The target is a diguanylate cyclase from Acinetobacter, or possibly one domain of it. Enzymes of this family make the bacterial second messenger cyclic di-GMP.

Target sequence: MEFYTKIPCGIPEHTLNEYHRQTFENLAHTDSLTGLNNRRCFEYLVQQLSQKNLNQPVPISLLVFDVDHFKQINDRYGHDVGDQVLQMIAQATRNEMRRHDVLARYGGEEFIACLTETSLDDALKIAERLRHKIENIMVNLEHGHRLDFTVSIGAAILESSETDLMALIKQADIALYQAKANGRN

The site combines helices, a β-strand and a loop. The binder is a 68-residue minibinder that approaches it with β-strands and a helix.

Starting binder: MNTLYLVLANKKKDGKKYFIIYAVLVDPDGNVLKKEELARVEYDDDDDDLEEKAKKLFKKARKILKKQ

Every residue numbered above 100 below belongs to the target, and the rest belong to the binder. At the start, the binder's strands lie against L120, L124 and E128, and its helix lies against I174, A175 and Q178. Each trial edits the best design so far, called the incumbent. All structures and binding changes come from computational prediction, not from measurement.

## Trial 1: K12→D

The binder with K12→D is predicted to match the incumbent. K12, on the binder's first strand, packs against the target's E162 and forms a salt bridge with it. Aspartate touches S160 instead and puts a negative charge near E162. Elsewhere, K35 meets L120. Turning attraction into repulsion has little net effect, which suggests that this salt bridge contributes little. The edit is not kept.

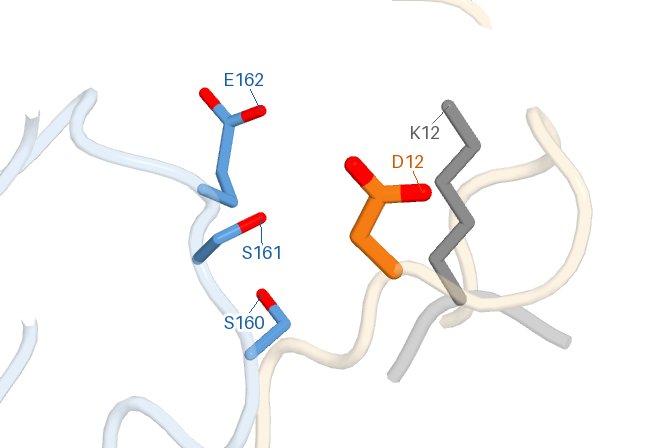
K12→D near the target's S160, S161 and E162, with the old side chain in gray, the new one in orange and target residues in blue. The close-ups each come from a single predicted structure, whose polar contacts are dashed; the text follows the consensus of the predictions, so the two can differ.

## Trial 2: D29→K

In the presence of D29→K, predicted binding appears unaffected. This loop position only grazes the target's K125, whichever charge it carries, and K35 again settles against L120. The side chain is probably too peripheral for its charge to matter. D29 stays.

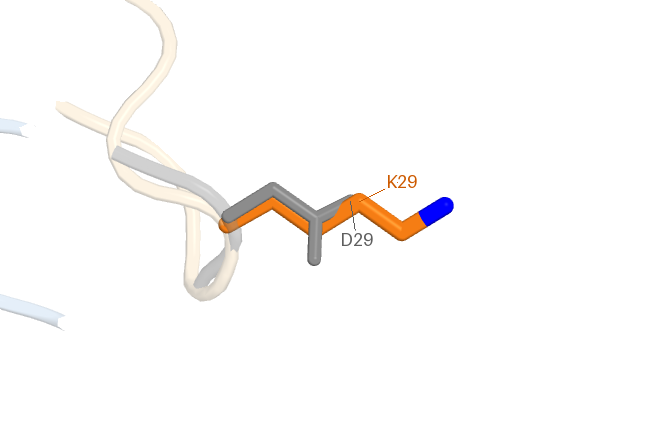
D29→K, with no target residue close enough to be drawn.

## Trial 3: K12→L

Relative to the incumbent, K12→L probably binds the same in the model. Leucine still rests against E162 but cannot form a salt bridge, while the neighboring K11 picks up contact with E159. Position 12 has now accepted both an acidic and a nonpolar replacement, so its positive charge looks dispensable. The incumbent is unchanged.

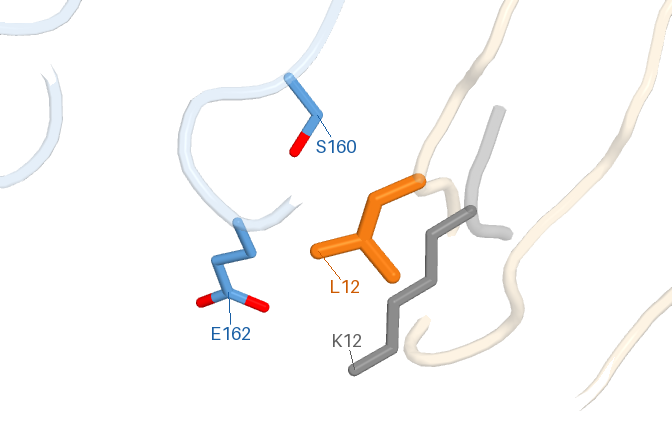
K12→L beside the target's S160 and E162.

## Trial 4: N31→E

The binder with N31→E is expected to bind about as well as the incumbent. In this loop, asparagine's hydrogen bond to the target's K125 becomes a salt bridge from glutamate. The binder's L8 also gains a backbone hydrogen bond with A155. Exposed charge pairs often add little because water already solvates both partners well, and that may apply here. The edit is set aside.

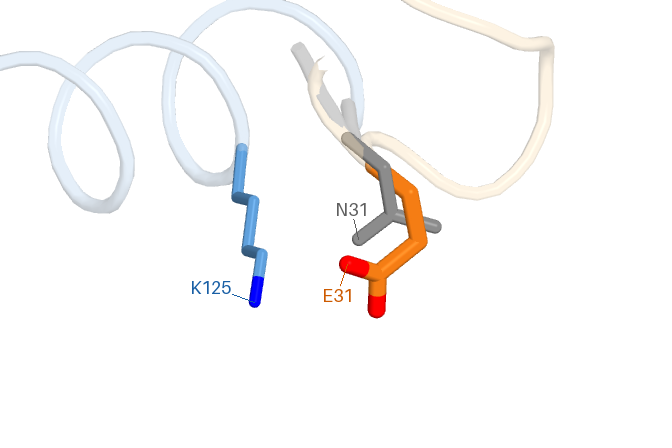
N31→E beside the target's K125.

## Trial 5: V7→A

With V7→A, predicted binding appears diminished. V7, on the first strand, packs against the target's L120. With alanine there, the model cannot place the binder reliably, so there are no new contacts to interpret. Valine offers more nonpolar surface and favors β-structure more than alanine does, and either loss could explain the result. V7 is retained.

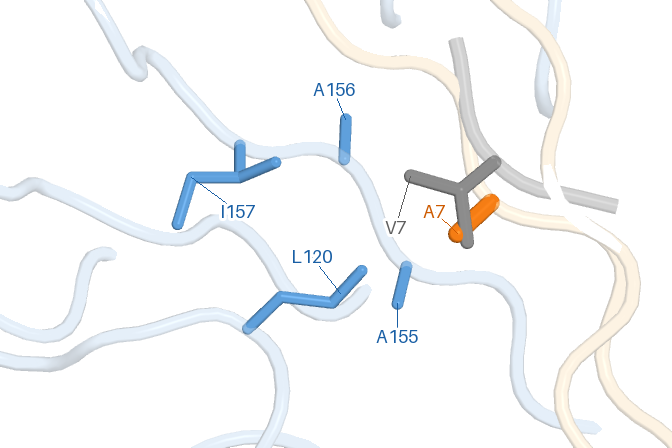
V7→A among the target's L120, A155, A156 and I157.

## Trial 6: L33→I

Compared with the incumbent, L33→I is predicted to bind about the same. Position 33, on the third strand, makes no consistent contact with the target as either isomer. The contact between K35 and L120 returns, once more without an evident benefit. The starting design remains the incumbent.

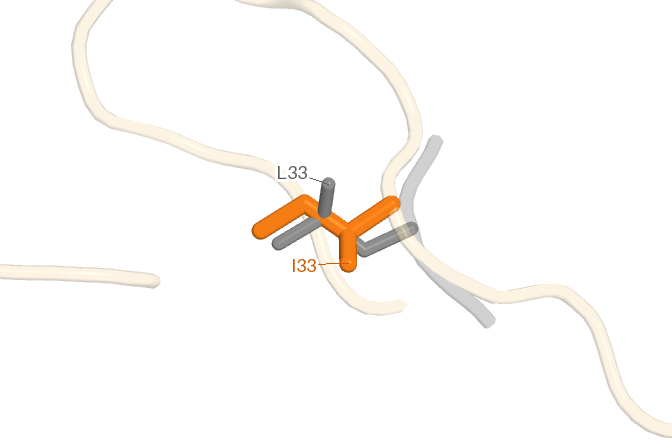
L33→I, with no target residue near enough to be drawn.

## Trial 7: A9→G

The binder with A9→G is predicted to outbind the incumbent by a wide margin. A9, on the first strand, only brushes I157 and E159, and glycine brushes these and L168. The larger changes are nearby. L8 gains a backbone hydrogen bond with A155 and packs against L168, and Y22 forms a hydrogen bond to E159. Meanwhile, N10 loses its hydrogen bond to Q171, and F58 loses contact with I174.

Removing the methyl group plausibly lets the binder's strand seat better along the target's strand. The bond to A155 is unlikely to be the whole explanation, since it also appears in trial 4 without a gain. This design becomes the incumbent.

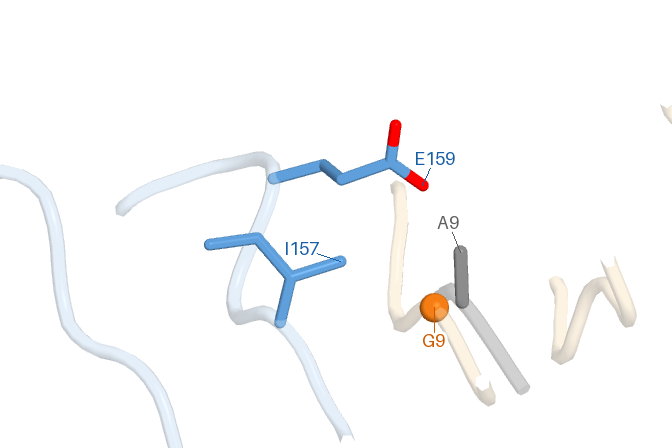
A9→G next to the target's I157 and E159.

## Trial 8: N10→G and K12→Q

In the presence of N10→G and K12→Q, modelled binding appears weaker. The incumbent's N10 pairs its backbone with those of I157 and E159, and its backbone also bonds to T163. Glycine preserves these bonds but gives up the packing against T163 and L168, along with a hydrogen bond to the backbone of D164. Q12 touches E162 much as lysine does.

The earlier tolerance at position 12 makes N10→G the likelier cause, perhaps through lost packing or the flexibility of consecutive glycines. The edits are not tested separately, and neither is kept.

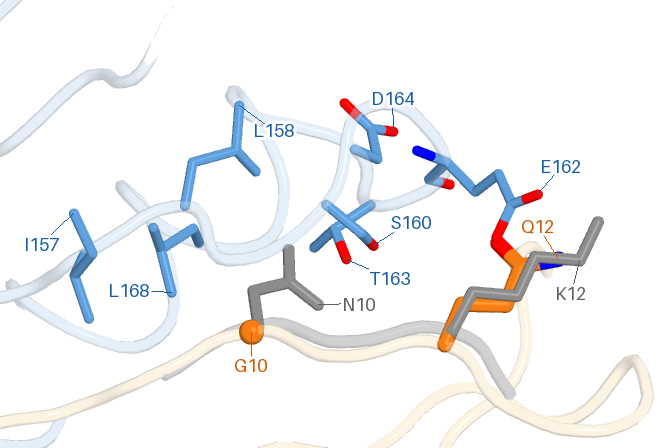
N10→G and K12→Q near the target's I157, L158, S160, E162, T163, D164 and L168.

## Trial 9: Y22→E and D27→E

Relative to the incumbent, the design with Y22→E and D27→E probably binds far worse in the model. Y22, on the second strand, packs against E159 and forms a hydrogen bond with it, whereas the loop residue D27 scarcely reaches E128. The variant has no dependable predicted position on the target. Replacing the aromatic ring with a negative charge beside E159 is a reasonable suspect, though D27→E may contribute. Both edits are dropped.

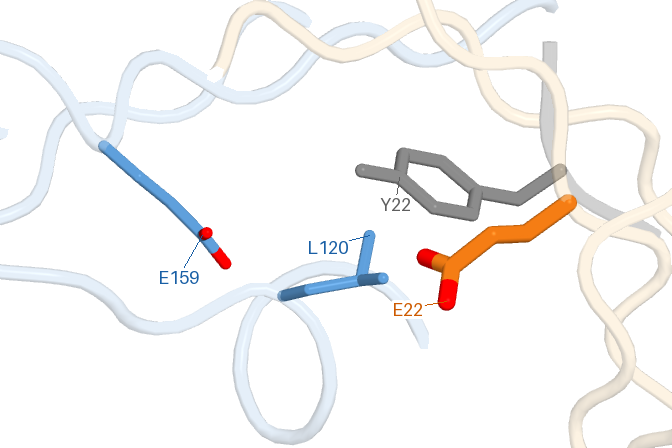
Y22→E near the target's L120 and E159.

## Trial 10: Y22→L and V26→A

The binder with Y22→L and V26→A is predicted to underperform the incumbent severely. Leucine cannot reproduce tyrosine's hydrogen bond to E159. Further along the same strand, alanine shortens a side chain that packs against L124 and E128. Again the model settles on no reliable arrangement.

This trial and the previous one both remove Y22, which suggests that the tyrosine matters, although each carries a second edit. The incumbent stands.

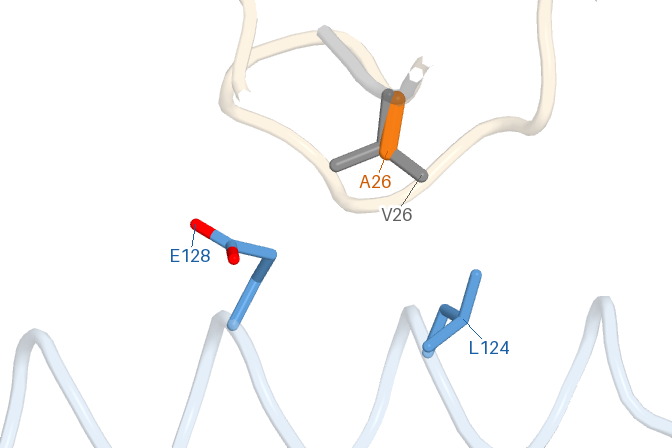
V26→A beside the target's L124 and E128.

## Trial 11: F19→S and E51→S

With F19→S and E51→S, predicted binding appears essentially unchanged. F19, on the second strand, packs against A167 and Q171, and serine replaces this with a hydrogen bond to Q171. On the binder's helix, E51 lies against I174, while serine only skims K170 and I174.

Other contacts rearrange. N10 bonds to Q171, D47 forms a salt bridge with K170, L50 meets A167, and R62 loses a hydrogen bond to N182. The gains may offset the lost packing. Neither edit is carried forward.

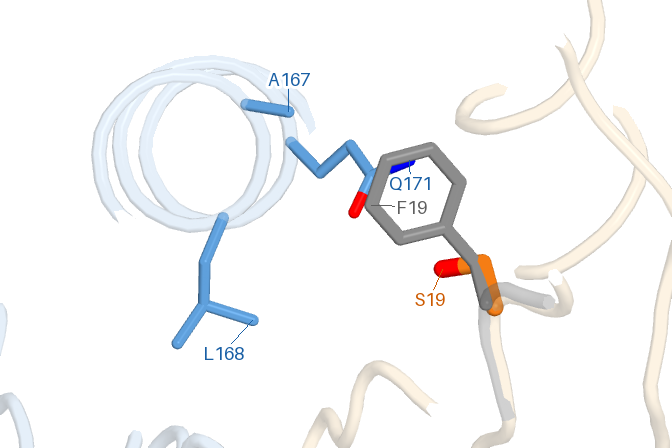
F19→S near the target's A167, L168 and Q171.

## Trial 12: G9→R

Set against the incumbent, G9→R is expected to bind worse. Where glycine makes only slight contact, arginine packs against I157 and forms a salt bridge with E159. However, the binder shifts. K55 and F58 gain contact with I174, but N10 loses its backbone pairing with E159 and its packing against T163, and K12 leaves E162.

Both alanine and arginine fare worse than glycine here, which suggests that a side chain obstructs the fit between the strands. An attractive local contact can cost more than it brings. G9 stays.

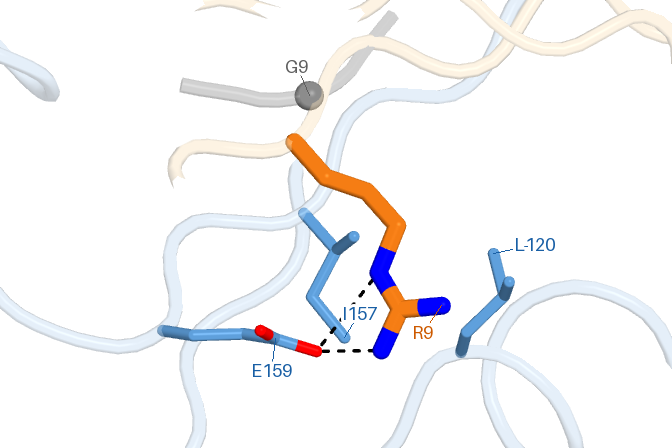
G9→R near the target's L120, I157 and E159.

## Trial 13: T3→R

The binder with T3→R is predicted to outbind the incumbent. T3, early in the first strand, forms a hydrogen bond to the target's R131. The longer arginine forms a salt bridge with E128, packs against R131 and bonds to the backbone of N185. These contacts apparently outweigh both the nearby positive charge of R131 and the loss of contact between E51 and I174. This design becomes the incumbent.

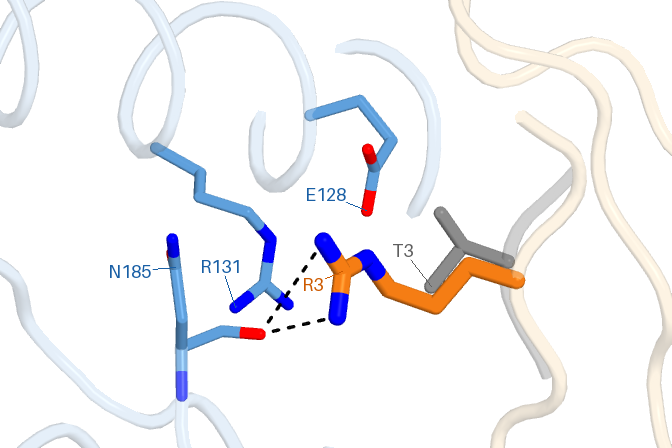
T3→R among the target's E128, R131 and N185.

## Trial 14: R62→K

In the presence of R62→K, computed binding appears unaffected. In the incumbent, this helix residue makes only glancing contact with Q178, A181 and N182. Lysine keeps the positive charge and forms a hydrogen bond to Q178, which seems to add little at the rim of the site. R62 is retained.

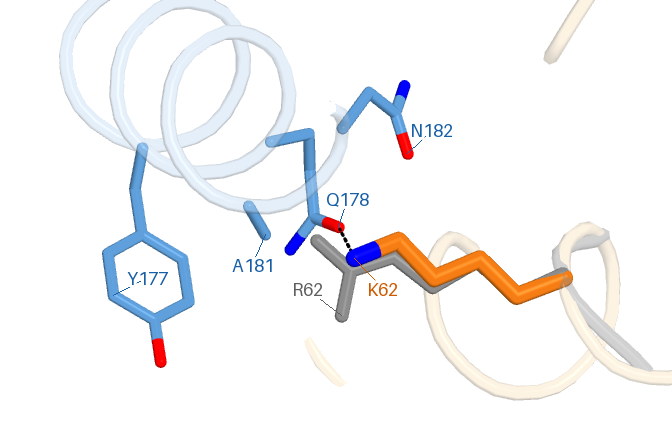
R62→K near the target's Y177, Q178, A181 and N182.

## Trial 15: N10→A and A54→V

Relative to the incumbent, the design with N10→A and A54→V probably binds better in the model. A10 preserves the backbone pairing with I157 and E159 and adds packing against L168, which this incumbent's N10 lacks. On the helix, A54 touches I174, and the larger valine reaches both I174 and Q171.

Each edit adds nonpolar contact, so either or both could account for the gain. Unlike the glycine of trial 8, alanine leaves a methyl group to meet L168. Both edits enter the incumbent.

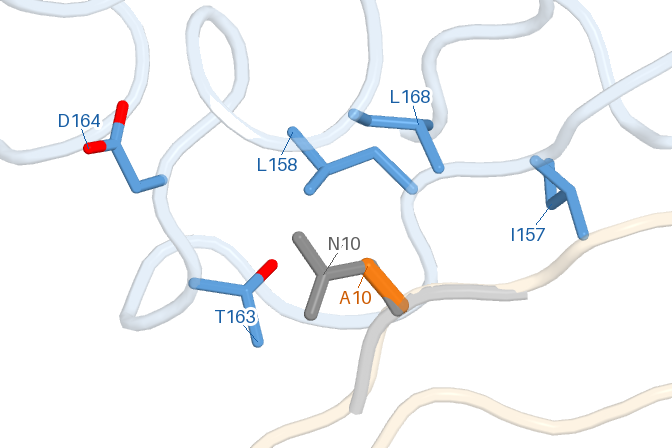
N10→A near the target's I157, L158, T163, D164 and L168.

## Trial 16: K55→E

The binder with K55→E is predicted to be on a par with the incumbent. Lysine and glutamate both lie against I174 from this helix position. The contact probably uses the hydrocarbon portion that both side chains have, leaving the terminal charge unimportant. K55 stays.

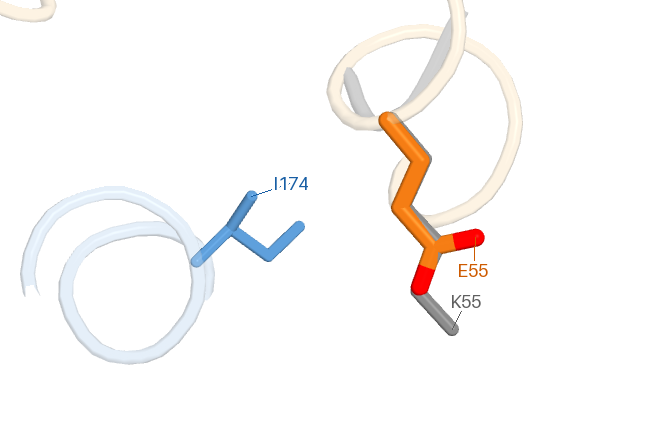
K55→E beside the target's I174.

## What this target wants

The best design comes from trial 15 and carries T3→R, A9→G, N10→A and A54→V. It is predicted to bind far better than the start, and its modelled interface is confident.

Final binder: MNRLYLVLGAKKKDGKKYFIIYAVLVDPDGNVLKKEELARVEYDDDDDDLEEKVKKLFKKARKILKKQ

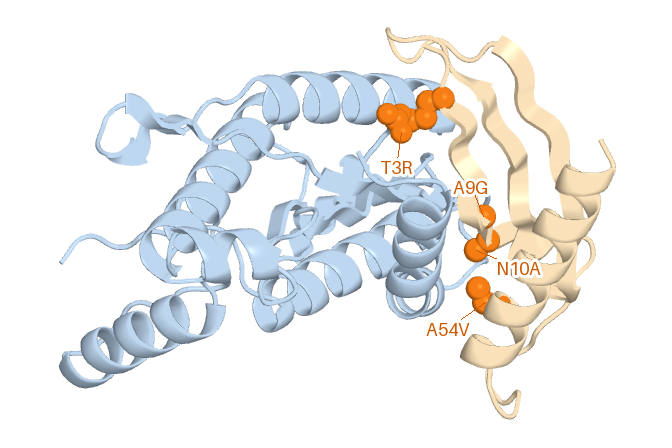
The final complex, with the target in pale blue, the binder in pale orange and the side chains that differ from the start as orange spheres.

The predictions favor a binder strand paired closely with the target's strand, with backbone hydrogen bonds from L8 and A10 to A155, I157 and E159. Glycine is the preferred residue between them, at position 9. Position 7 suits valine, which packs against L120, A155 and A156, and position 3 suits a long, positive side chain that reaches E128 and N185.

Around this strand, the favored design packs Y5, V24 and V26 against L124, and keeps tyrosine at position 22 to meet E159. It places small nonpolar side chains at positions 10 and 54, against L168 and I174 respectively, with F58 also covering I174. The evidence for positions 10, 22, 26 and 54 comes from paired edits, and Y5, L8, V24 and F58 are supported only by their modelled contacts.

The predictions argue against adding a side chain at position 9 or shrinking V7 and, less certainly, against glycine at position 10 or the loss of Y22. They give little reason to tune charges at positions 12, 29, 31 and 55.